# Reading a nanobody interface on an acyl carrier protein

The surface this nanobody covers on a Lysinibacillus acyl carrier protein is a helix and its neighbouring loop, with exposed hydrophobic side chains among polar and charged ones. All structures and effects on binding here are computed, and none has been tested experimentally.

Target: MDNNIYEKILNILQEIRPDINFTSSEGLISNEILDSFDVITIISLIMEEFLIKIDVDDITPEYFDSVTNIVTLVQKNINHG

Starting nanobody: QVQLVESGGGLVQAGGSLRLSCVVSGSISADYIMGWYRQAPGKQRELVAAIYSDGGTEYVDSVKGRFTISKDNAKKTVYLQMNSLKPEDTADYFCNLLIFPEWVELVWGQGTQVTVSS

The two are predicted to dock like this:
């Protein structure tokens, strides 16, 4: 279950930032690897890909700080939406 | 309810200018971000410019100084003024809208083609 979601999210991230190795990166927000432009793009693309709604209160630096956290955000909103 | 309709694309020679428009239909009662994206054939989709509900703007480095995003609240329209166009600006241009009430809402326009000839 999670491998399909993970792979889709990884593909999205690699499309917007092909210069980053997301399989080995942590602190995407806290180490300033991603900027606000990247986050806006990620939100738009994951909502489109997974046909989900995202709780505004979940738009936090912590959820975008790693690929695993982005997967958790998506999984949470698939189950609620 | 909210819909987006883009216009203003076309064919232009390098060094020329175009102004894209994105008309918002419906009501927005929350904070939002409107963005212009572009996608060239065989390329990744790219956010080019964004404008926030408070009027703040941001741009990708490749268009800074050449492109300007702006809004006219009375007309419910967001513009992308594209000056000094280059062949590498050739793409389908899409506006989108993220609205932040209790649940994030996403709307995409259908796109408008921009072709810059050398």
């Amino acid at each position: 279950m999670d491998n399909n979601i993970y792979e889709k999210i990884l593909n999205i991230l690699q499309e917007i930032r092909p210069d980053i190795n997301f399989t080995s990166s942590e602190g995407l927000i806290s180490n300033e690897i991603l900027d606000s432009f990247d986050v806006i793009t990620i939100i738009s693309l994951i909502m489109e890909e997974f046909l989900i709604k995202i709780d505004v209160d979940d738009i936090t630096p912590e959820y975008f700080d790693s690929v695993t956290n982005i997967v958790t955000l998506v999984q949470k909103n698939i189950n609620h939406g | 309810q909210v819909q987006l309709v883009e216009s203003g694309g076309g064919l232009v020679q390098a060094g020329g200018s175009l102004r894209l428009s994105c008309v918002v239909s419906g009501s927005i009662s929350a904070d939002y971000i409107m963005g212009w994206y572009r996608q060239a054939p065989g390329k990744q989709r790219e956010l080019v410019a964004a404008i926030y509900s408070d009027g703040g703007t941001e741009y990708v480095d490749s268009v800074k100084g050449r492109f300007t995003i702006s809004k006219d609240n009375a007309k419910k329209t967001v513009y992308l003024q594209m000056n000094s166009l280059k062949p590498e600006d050739t793409a389908d241009y899409f506006c989108n809208l993220l609205i932040f009430p209790e649940w994030v809402e996403l709307v995409w326009g259908q796109g408008t083609q921009v072709t810059v000839s050398s």

Numbering is sequential along each chain, rather than following an antibody scheme. Residues belong to the binder unless labelled as the target's. Each variant is built on and compared with the parent, the best design so far.

## CDR2 and CDR3

The binder carrying Glu58→His + Phe100→Met + Val104→Leu is predicted to underperform the parent by a wide margin. In the parent, Glu58 hydrogen-bonds to target Ser36 and touches target Phe37, while Phe100 rests on target Val56. Val104 nestles among target Met47, Ile54, Val56 and Ile59, pairing its backbone with that of Ile54. Leucine may crowd that site, but the variant has no reliable pose and any of the edits could be responsible.

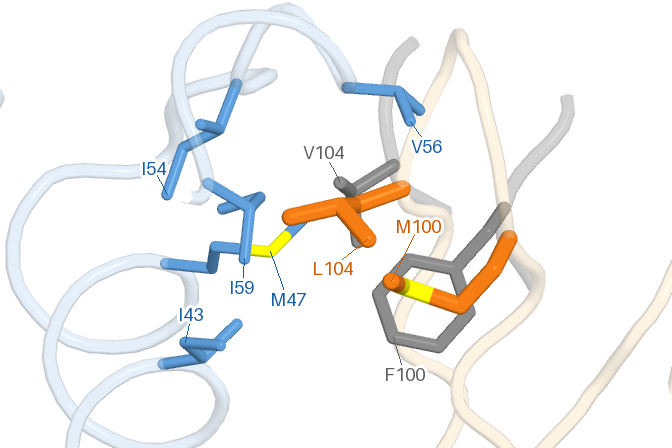
Val104→Leu and Phe100→Met overlaid on the parent's pose near target Met47, Ile54, Val56 and Ile59, with old side chains gray, new ones orange and target residues blue. The close-ups each come from a single predicted structure, whose polar contacts are dashed; only those that persist from model to model count as bonds in the text.

In silico, Tyr52→Phe + Tyr59→Leu + Glu105→Gly should lower affinity. Tyr52 lies against target Ile40, whereas Tyr59 and Glu105 only graze target Phe37 and Met47, respectively. The edits remove a hydroxyl, a ring and a charge, but the resulting pose is too uncertain to say which matters.

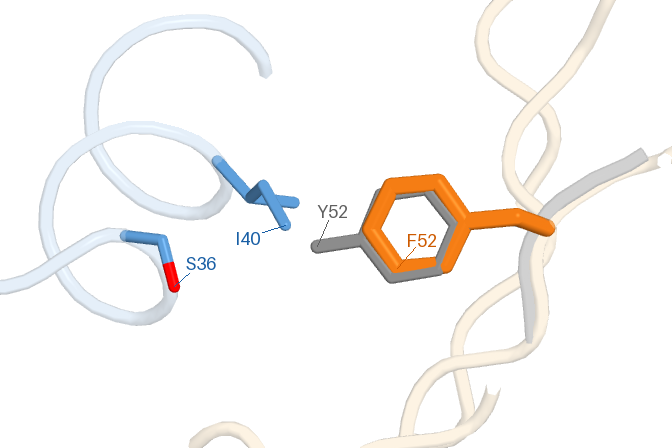
Tyr52→Phe overlaid on the parent's pose beside target Ser36 and Ile40.

Swapped into the parent, Trp103→Tyr + Leu106→Arg severely impairs predicted binding. Trp103 covers target Lys53, Ile54 and Asp55, and Leu106 sits against target Ser44, Met47 and Glu48. Arginine might seem a partner for that glutamate, but it also puts charge beside the methionine. No dependable pose emerges to test either idea.

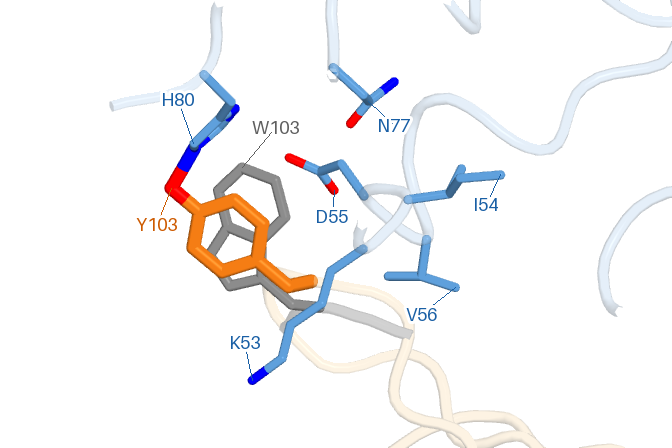
Trp103→Tyr beside target Lys53, Ile54, Asp55 and His80.

## Around target Phe37, Ile40 and Val56

For the Ile33→Val + Ala50→Ser variant, predicted affinity improves. Valine keeps the CDR1 contact with target Ile40, and Ser50 in CDR2 settles against target Phe37, which alanine only brushed. The slightly larger serine may fill a gap, though the edits are not tested separately. This becomes the parent.

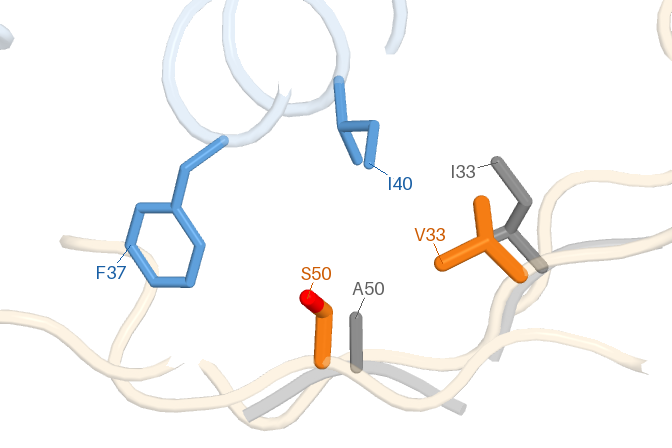
Ile33→Val and Ala50→Ser with target Phe37 and Ile40.

The Tyr59→Met + Leu98→Ser change is predicted to hurt binding badly. Tyr59 hardly reaches target Phe37, but Leu98 makes a hydrophobic contact with target Ile43 that a small, polar serine would struggle to replace. That is only a suspicion, since both residues change and the pose is unresolved.

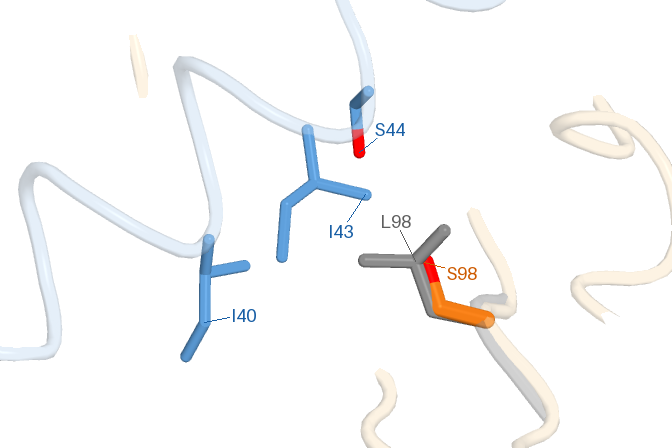
Leu98→Ser overlaid on the parent's pose near target Ile40, Ile43 and Ser44.

There is reason to expect that Tyr52→Asp + Phe100→Tyr makes binding much weaker. The original rings meet target Ile40 and Val56, respectively. Adding a charge and a hydroxyl near these hydrophobic residues could be costly, although there is no trustworthy pose to confirm it.

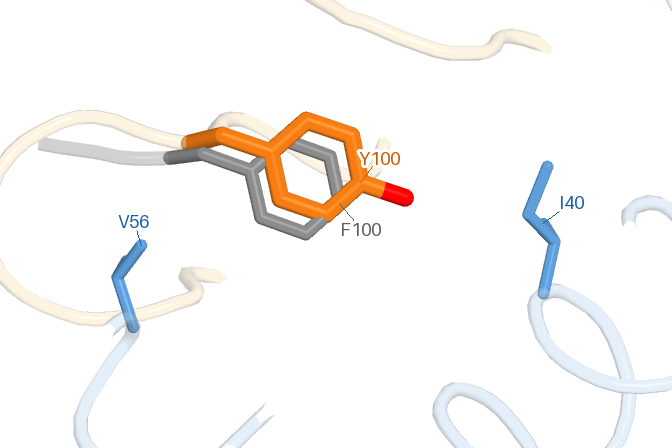
Phe100→Tyr with target Ile40 and Val56.

With Ser50→Asp + Phe100→Ile, the binder is expected to fall far short of the parent. Aspartate brings charge to the position facing target Phe37, and isoleucine replaces the flat ring on target Val56 with a shorter, branched group. Either could spoil the fit, and the binder's placement becomes uncertain.

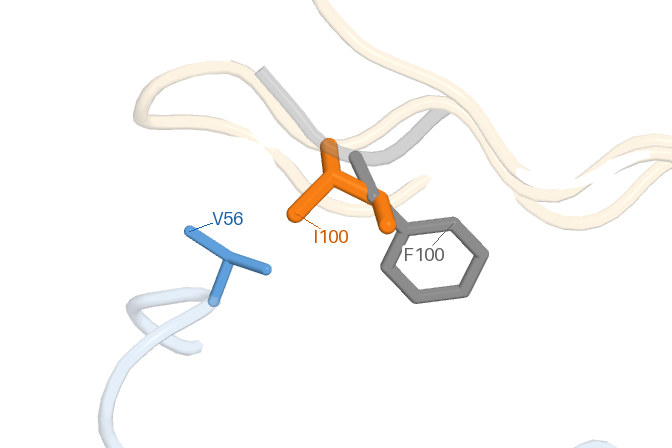
Phe100→Ile beside target Val56.

In silico, Tyr52→Val + Glu102→Ile + Trp103→Val should sharply lower affinity. The parent uses these positions to touch target Ile40, hydrogen-bond backbone to backbone with target Val56, and cover target Lys53 through Asp55. Consecutive β-branched residues might distort CDR3, but no convincing pose is available to check.

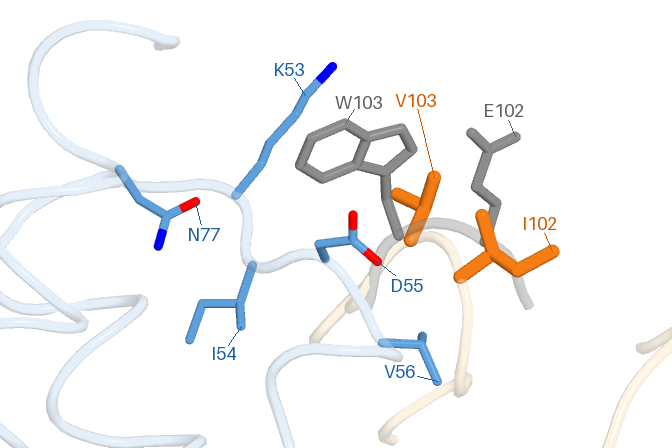
Trp103→Val and Glu102→Ile overlaid on the parent's pose near target Lys53 through Val56.

Introduced alone, Tyr59→Trp greatly impairs modelled binding. Both rings merely skim target Phe37, so the contacts do not explain the loss.

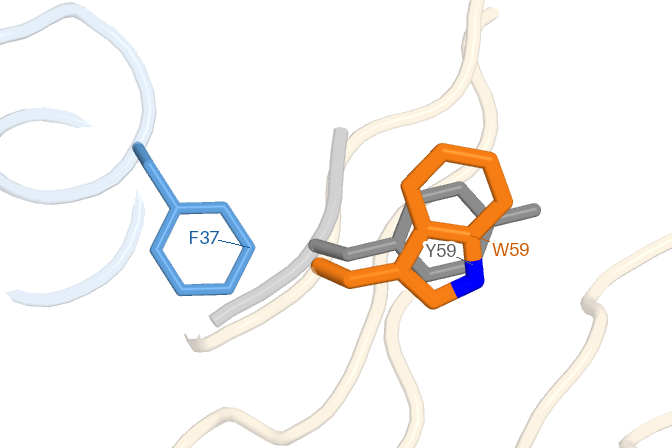
Tyr59→Trp beside target Phe37.

## The tip of CDR3 and the target loop

For the Glu102→Tyr variant, predicted affinity declines steeply. Glu102 bonds to target Val56 through its backbone, which tyrosine could in principle also do, yet the variant has no well-defined pose. The side chain may matter indirectly, perhaps through loop shape.

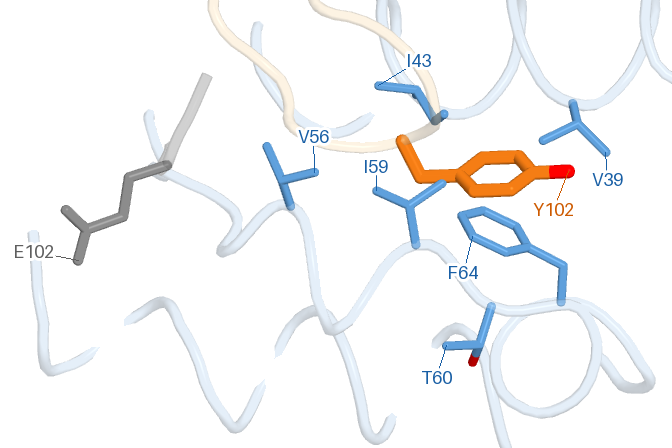
Glu102→Tyr overlaid on the parent's pose near target Ile43, Val56, Ile59 and Phe64.

The Pro101→Gly change is predicted to help binding. Both residues make only glancing contact with target Val56, so direct packing offers no explanation. Glycine may let the loop relax while its neighbours pair with the target backbone. The edit is carried forward.

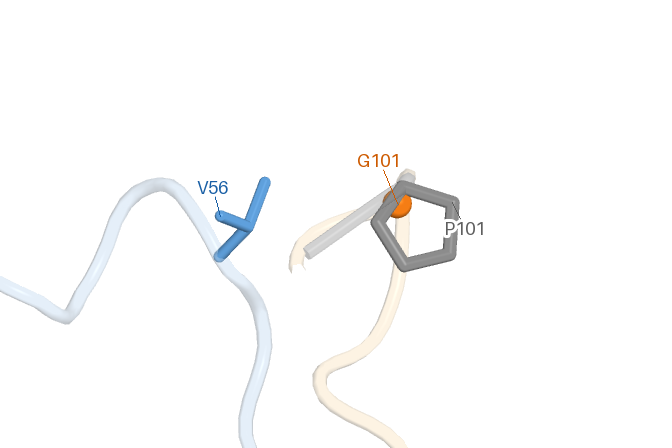
Pro101→Gly beside target Val56.

There is reason to expect that Val33→Ile + Met34→Val + Trp103→Met makes binding stronger. The restored Ile33 still meets target Ile40, and position 34 has no lasting target contact before or after. Met103 keeps tryptophan's contacts with target Lys53, Ile54 and Asp55 but gives up one with target His80.

Elsewhere, Glu105 now lies against target Lys53, while Tyr52 leaves target Ile40 and Val60 leaves target Phe37. Flexible methionine may follow the target loop more closely, but no single edit can take the credit. All three enter the parent.

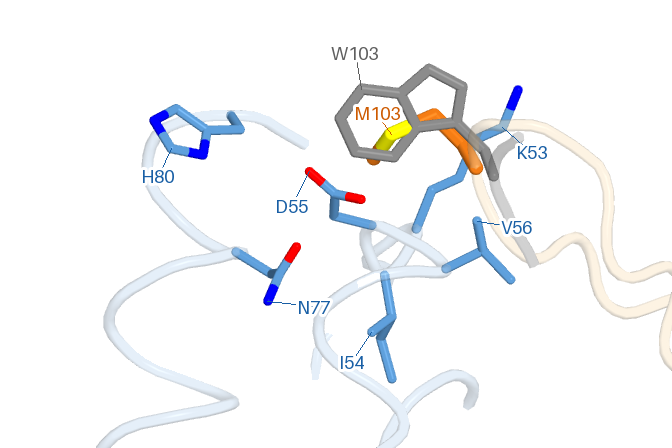
Trp103→Met with target Lys53, Ile54, Asp55 and His80.

## CDR3 against target Met47, Glu48 and Val56

The binder carrying Leu106→Ala is predicted to underperform the parent. Leucine spans target Ser44, Met47 and Glu48, whereas alanine reaches only Met47. Framework Trp108 also loses its hydrogen bond to target Glu48. Val60 regains target Phe37, but that apparently cannot compensate.

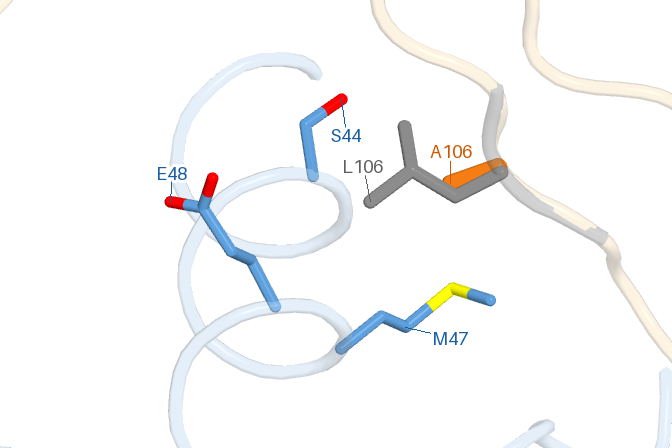
Leu106→Ala with target Ser44, Met47 and Glu48.

In silico, Leu106→Phe should lower affinity considerably. The ring keeps target Met47 and Glu48 but loses target Ser44. Tyr37 and Trp108 lose their hydrogen bonds to target Ser44 and Glu48, respectively, and Glu105 parts from target Lys53. With alanine also scoring below the parent, this site seems to need leucine's shape as well as its hydrophobicity.

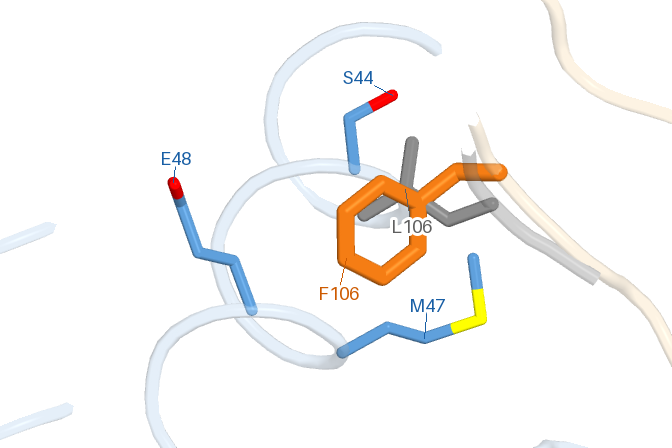
Leu106→Phe with target Ser44, Met47 and Glu48.

Placed in the parent, Phe100→Asp heavily impairs predicted binding. Aspartate scarcely reaches target Val56, where the ring had packed. Glu105 also loses target Lys53, and the Trp108 hydrogen bond to target Glu48 disappears. A short, charged group is probably a poor cover for valine, and the effect seems to spread along the loop.

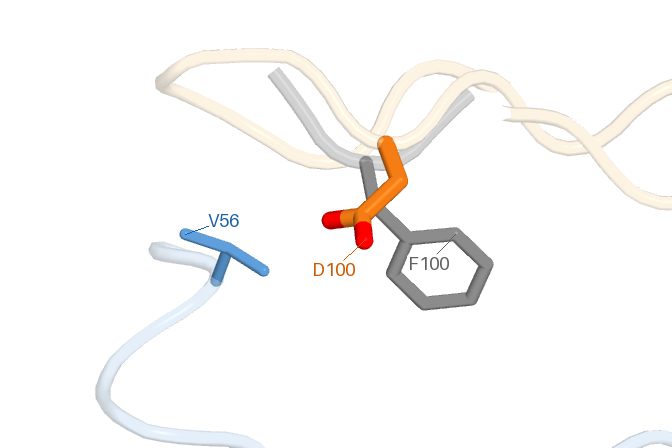
Phe100→Asp beside target Val56.

For the Tyr59→Asn + Leu106→Ser variant, predicted affinity declines sharply. Asn59 grazes target Phe37 as tyrosine did, while Ser106 retains only target Met47. The Glu105 contact with target Lys53 and the Trp108 hydrogen bond to target Glu48 are lost again. Serine resembles alanine in its contacts, but the larger penalty could reflect either its polarity or the edit at 59.

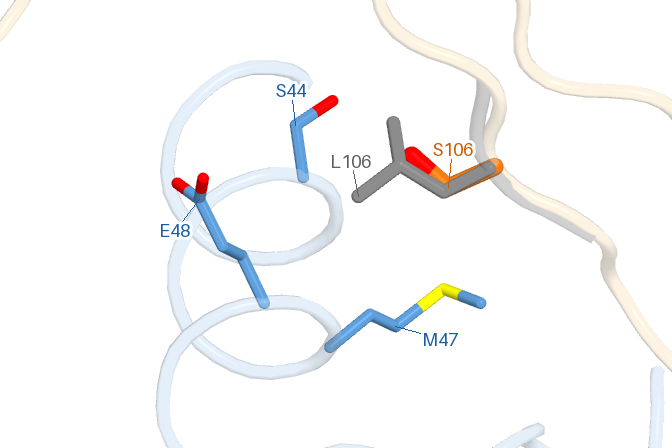
Leu106→Ser with target Ser44, Met47 and Glu48.

## What this target wants from a binder

The best design differs from the start by Met34→Val + Ala50→Ser + Pro101→Gly + Trp103→Met. It has a confidently modelled interface and is predicted to bind far better.

Final nanobody: QVQLVESGGGLVQAGGSLRLSCVVSGSISADYIVGWYRQAPGKQRELVASIYSDGGTEYVDSVKGRFTISKDNAKKTVYLQMNSLKPEDTADYFCNLLIFGEMVELVWGQGTQVTVSS

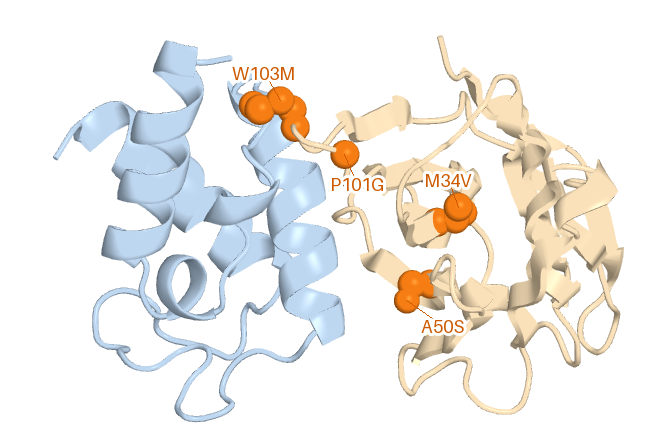
The final complex, with the target pale blue, the binder pale orange and side chains that differ from the start as orange spheres.

The predictions favor a hydrophobic core: Ile33 and Leu47 on target Ile40, Leu98 on target Ile43, aromatic Phe100 on target Val56, compact Val104 among target Met47, Ile54, Val56 and Ile59, and medium-sized Leu106 across target Ser44, Met47 and Glu48. Flexible Gly101 is favored beside the backbone bonds from Glu102 and Val104 to the target loop. Met103 and small Ser50 fit too, though each arrives with other edits.

Polar partners complete the modelled interface. Glu58 bonds to target Ser36, Tyr37 and Asn96 to target Ser44, and Trp108 to target Glu48, which also forms a salt bridge with Arg45. Most of these are retained rather than individually tested.

The clearest things to avoid, by these predictions, are shrinking or enlarging Leu106, putting aspartate at 100, and placing tyrosine at 102 or tryptophan at 59, even though those last two positions show little side-chain contact with the target.